# Designing a minibinder against an Xre/MbcA/ParS-like antitoxin domain

The target is an antitoxin Xre/MbcA/ParS-like toxin-binding domain-containing protein from Pseudomonadota.

Target sequence: MQKMNLEDRIALTRAVVGLLDSWGVGAAGQIALLALPAGTRPGAVRQFRQNTAFPESEQVMERIEHLIGIADALRTSYPRNAHMGNIWMNRTNHRFDDRTPLAAMLEDGLGGIIAVRTHLDCAYDWYISGSDGASR

Starting binder: SEEEEYRRKLFLLRVYRKRLANLVSNYERYKDDPKLRKLVEDALEIKKKQYEKHKDDFEEIMKEAKEKGDMTDEDIAYFYYLVSEMYKILQ

Predicted structure:
Amino acid sequence: MQKMNLEDRIALTRAVVGLLDSWGVGAAGQIALLALPAGTRPGAVRQFRQNTAFPESEQVMERIEHLIGIADALRTSYPRNAHMGNIWMNRTNHRFDDRTPLAAMLEDGLGGIIAVRTHLDCAYDWYISGSDGASR
Amino acid sequence: SEEEEYRRKLFLLRVYRKRLANLVSNYERYKDDPKLRKLVEDALEIKKKQYEKHKDDFEEIMKEAKEKGDMTDEDIAYFYYLVSEMYKILQ
């Protein structure tokens, strides 16, 4: 594993904030999903969006890894319509106790994030491009 | 066309491999947490059924991909390594 330089860390930070923005996650939610340190203010998210890297933390990187994995799984499931992934994230789902996947992640922390990713990684994709395309 | 169908099946095999690799990795990372362990095991059981249902399709596509130079022996061995890990986890 190669350690990232500051410029690459800033680029990653902006990409992650952009991803969470696209799911409709407000600043407080982003701080919670990323496990940013206690005391992080919502204004810090504006700085992360612009030109400031996240603090170096194994916990934050673990969250980023899974959130990116979720984004990748959604892009694979909805290759022709990126908005369908965003819609999926914000629709109630009986697999998550009739919560949205986003709500499950916000309420259940790392366990919720892993549950959402695991659901997407067990999706039946073999016929997606030939038939219906929606992941359950 | 036959080329489009081949490319589609190769893409889907690569997606299956990637998602199986994710599940195997998450099992190893979180297996000491009983709740997360069970979550990933249940997902792997689903992947196992998918593999068993489409085993011949996977073999056929990998054979063609090797002939066309789109997969190496190392790529094929890695696929079966992941399948082996899945069965090991679920036994």

All structures and binding effects described here are computed predictions, not measurements.

## L23D

L23D, in the binder's first helix, gives a far poorer predicted binder. Leucine packs against target T118 and D121, whereas aspartate finds no stable partner. The mutation probably costs nonpolar packing while bringing a negative charge near the target's acidic D121. The starting design remains the parent sequence.

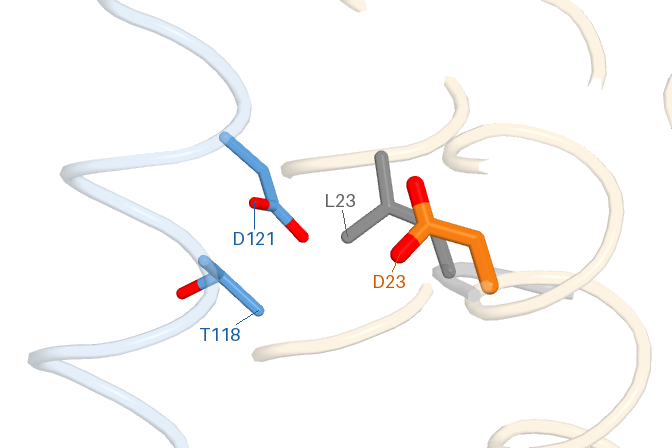
L23D beside target T118 and D121, with the old side chain gray, the new one orange and target residues blue. Throughout, dashed lines are the polar contacts of just the one model drawn; a bond that most other predictions lack is treated as absent in the text.

## K47F and H54Y

Together, these second-helix mutations leave predicted binding about the same. F47 rests on target C122, as lysine does. Y54 gives up histidine's hydrogen bond to target Y124 but keeps W126 and reaches Y127, so added packing may offset the loss. Neither mutation is kept.

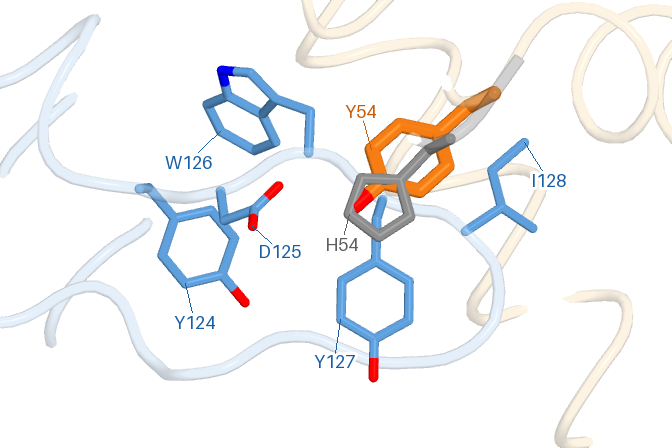
H54Y beside the target stretch from Y124 to I128.

## K9T and L39R

This variant is a poorer predicted binder and is dropped. In the first helix, T9 packs on target W126, which lysine only grazes. In the second, L39 covers target I114, A115 and T118, while arginine retains only A115. A charged side chain plausibly suits this largely nonpolar patch badly, although K9T may contribute too.

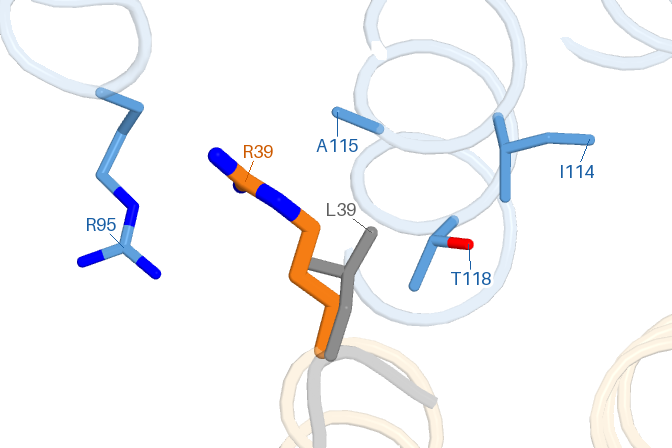
L39R with target R95, I114, A115 and T118.

## V40Y and D57E

These second-helix mutations make a better predicted binder. V40 hardly reaches target T118, but the larger tyrosine lies against both I114 and T118. Position 57 contacts target W126 with either acid. The added ring is an attractive explanation, though its effect is not isolated. Both mutations enter the parent sequence.

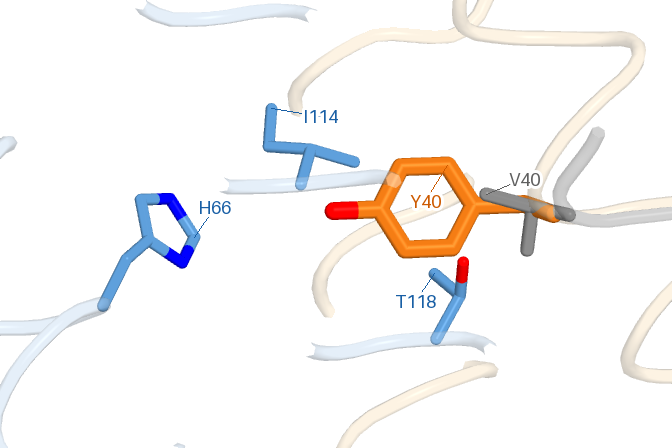
V40Y with target H66, I114 and T118.

## F11A and N22L

Predicted binding is essentially unchanged by this first-helix pair. Alanine loses phenylalanine's packing on target T76, and position 22 only brushes target R117 and D121 with either side chain. Binder R19 gains T76 packing and a salt bridge to target D121, which may compensate. The parent sequence stands.

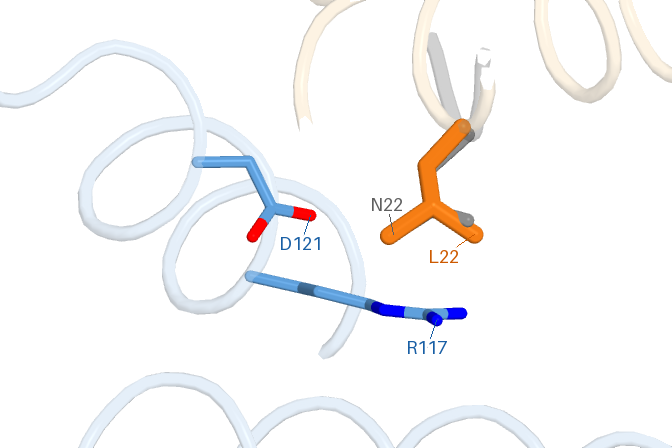
N22L near target R117 and D121.

## L12T and Y30F

A far poorer predicted binder results from these first-helix mutations, and both are discarded. Threonine keeps leucine's contact with target W126 and exchanges Y124 for Y127. F30 still packs on target E62, H66 and I114, but without a hydroxyl it cannot hydrogen-bond to E62 and H66. Those bonds are a likely loss, though L12T could share responsibility.

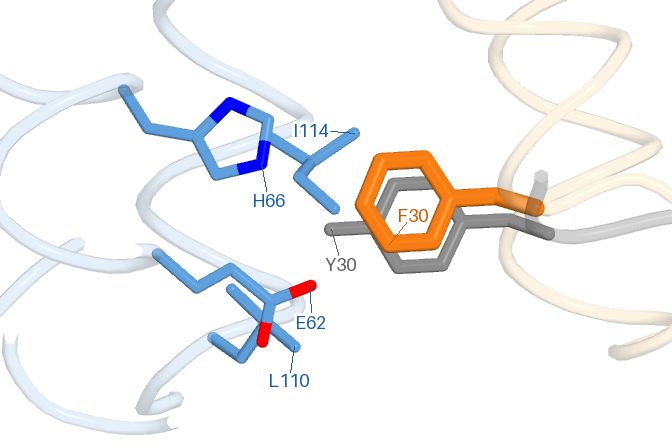
Y30F among target E62, H66, L110 and I114.

## R29T and Y40H

This variant is neither a better nor a poorer predicted binder, and is not retained. In the first helix, T29 loses arginine's salt bridges to target E62 and E65. In the second, H40 only skims I114 and T118, where tyrosine packs. Binder N22 regains its hydrogen bond to target D121, perhaps compensating. Even so, neither R29 nor Y40 appears indispensable.

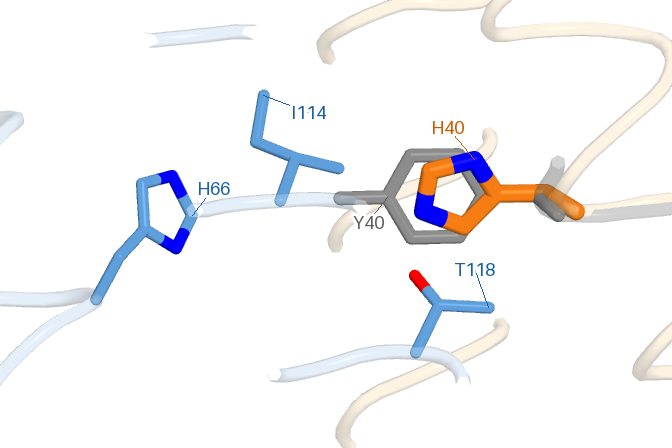
Y40H with target H66, I114 and T118.

## L13K

L13K, in the first helix, yields a better predicted binder and joins the parent sequence. Leucine has only marginal contact with target W126, and lysine has no persistent target contact in this model. The contacts do not explain the gain.

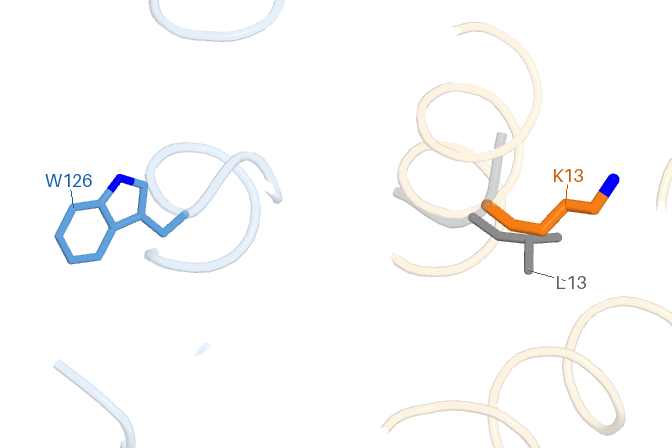
L13K near target W126.

## R19L

With R19L, the design is a poorer predicted binder. This first-helix arginine hydrogen-bonds to the target backbone at A73, L120 and A123 and forms a salt bridge with D125. Leucine packs on target D121 and Y124 but can make none of those polar interactions. The site seems to need a long, positively charged hydrogen-bond donor, and R19 stays.

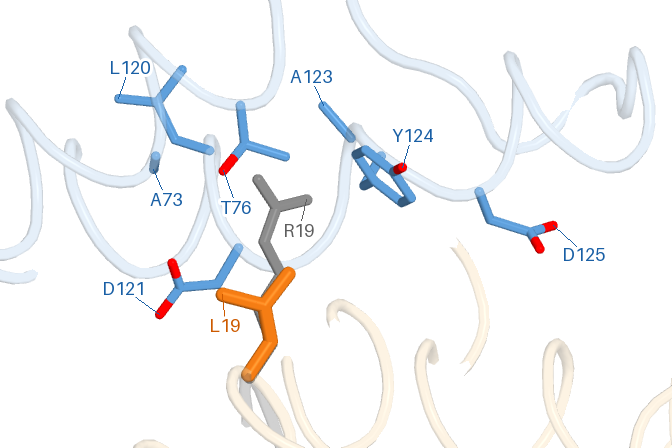
R19L surrounded by target A73, T76, L120, D121 and A123 to D125.

## F11L and L39F

The pair produces a far poorer predicted binder and is set aside. In the first helix, L11 keeps target I128 but loses T76. In the second, F39 contacts target I114, A115 and T118, where the parent's leucine packs only on A115. Broader contact is therefore no guarantee. The rigid ring may fit awkwardly, but the contacts offer no clear cause.

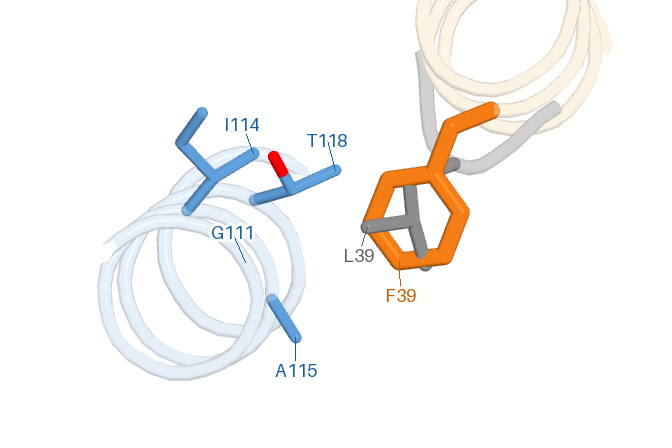
L39F with target G111, I114, A115 and T118.

## F11Y

F11Y makes no appreciable difference to predicted binding. In this first-helix position, phenylalanine packs on target T76 and I128, while tyrosine just grazes T76. As with F11A, weakening this packing seems tolerable. The parent sequence keeps F11.

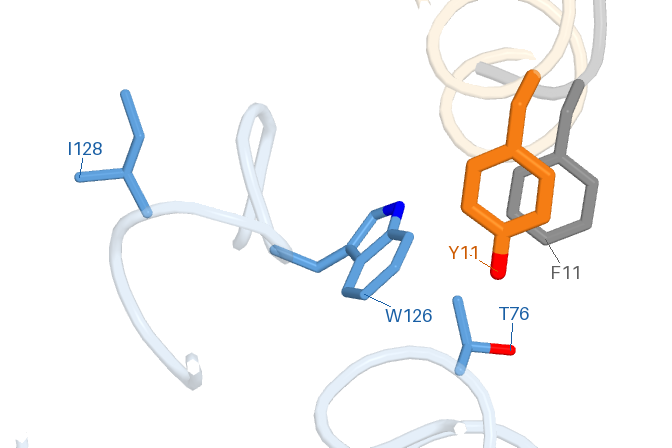
F11Y with target T76, W126 and I128.

## L23R and A43L

This combination is a far poorer predicted binder and is not carried forward. In the parent sequence, first-helix L23 packs on target T118 and D121, and second-helix A43 on C122. The variant cannot be placed reliably on the target, so its contacts are unknown. A charge at 23, as in L23D, or crowding at 43 could be responsible.

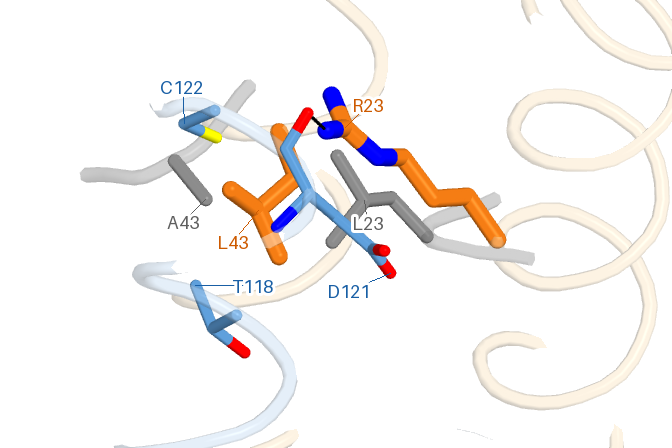
L23R and A43L with target T118, D121 and C122.

## R8K and L39K

The two lysines give a far poorer predicted binder, leaving the parent sequence in place. First-helix K8 loses arginine's glancing contact with target I128, and second-helix K39 scarcely meets A115, on which leucine packs. Arginine, phenylalanine and lysine at 39 all accompany losses. This suggests a need for leucine's shape as well as its nonpolar character, although each came with another mutation.

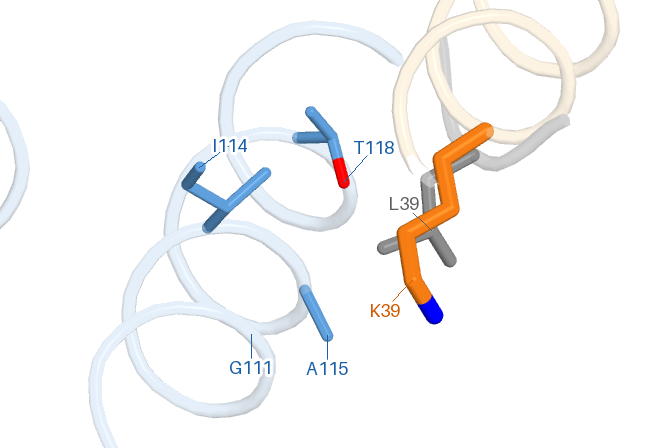
L39K with target G111, I114, A115 and T118.

## L12Q and L36F

Here the variant is a better predicted binder, and it becomes the parent sequence. First-helix Q12 gives up leucine's packing on target I128 and only brushes D125 and W126. Second-helix F36 keeps target I114 and adds G111, whose lack of a side chain may leave room for a ring. Binder R19 and N22 also gain hydrogen bonds to target T76 and D121, respectively. Neither mutation can be credited alone.

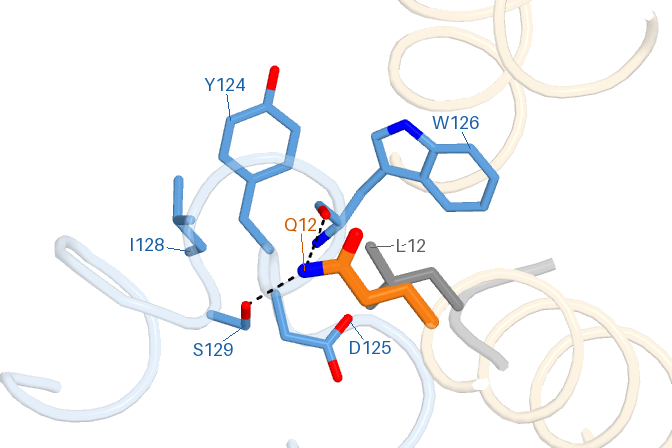
L12Q beside target Y124, D125, W126, I128 and S129.

## N22Y

N22Y makes a poorer predicted binder and is not kept. In the current parent sequence, this first-helix asparagine packs on and hydrogen-bonds to target D121. Tyrosine merely grazes D72, R117 and D121, and binder F11 loses target T76 and P79. Since leucine was tolerated in an earlier variant, the ring's bulk may matter more than the lost bond.

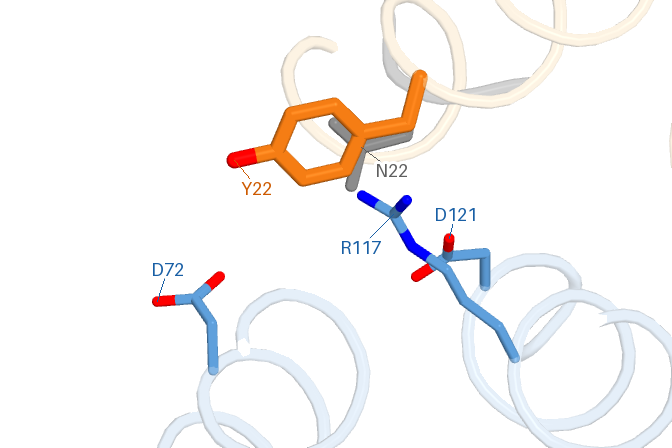
N22Y near target D72, R117 and D121.

## R29K and F58L

Predicted binding stays about level with this pair, and neither mutation is adopted. First-helix K29 loses arginine's salt bridge to target E65 and only skims E62. Second-helix L58 loses phenylalanine's packing on target W126. Both contacts appear to be secondary.

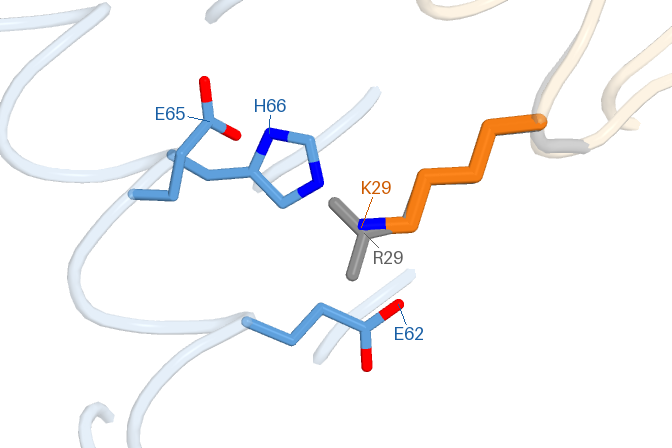
R29K with target E62, E65 and H66.

## The final design

The best design carries L12Q, L13K, L36F, V40Y and D57E. It is a far better predicted binder than the start, with a confidently modelled interface in which K13 now packs on target W126.

Final binder: SEEEEYRRKLFQKRVYRKRLANLVSNYERYKDDPKFRKLYEDALEIKKKQYEKHKDEFEEIMKEAKEKGDMTDEDIAYFYYLVSEMYKILQ

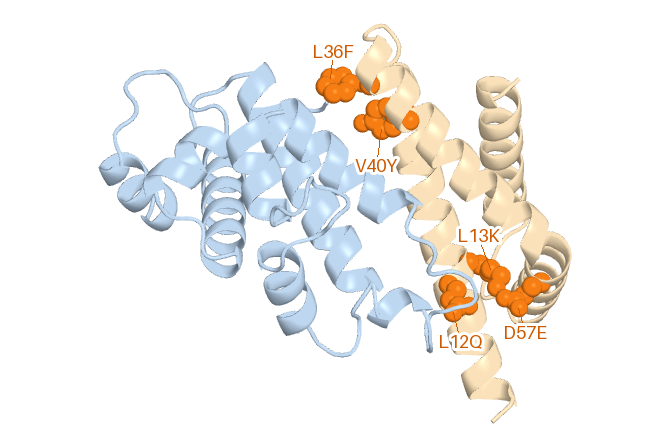
The final complex, with the target pale blue, the binder pale orange and the mutated side chains as orange spheres.

## What this target wants from a binder

The predictions favor nonpolar packing along the target surface from G111 to C122. Binder L23 lies on T118 and D121, and L39 on I114 and T118, and leucine is the preferred side chain at both. Aromatic F36 and Y40 extend this coverage, though each arrived with a second mutation and H40 appears tolerable. Small A43, together with I46 and K47, covers target C122.

Around this patch, the models favor specific polar groups. Binder R19 engages the target backbone and D125, and has the most direct support. The hydroxyl of Y30 bonds to target E62 and H66 and is probably worth keeping. Position 22, beside target D121, suits a side chain of modest size, and lysine is favored over leucine at 13. Positions 11, 29, 47, 54 and 58 appear more permissive.

The predictions argue against charge at 23 or 39, a ring at 22 or 39, and a nonpolar replacement for R19, with more tentative cautions against enlarging A43 or removing the Y30 hydroxyl.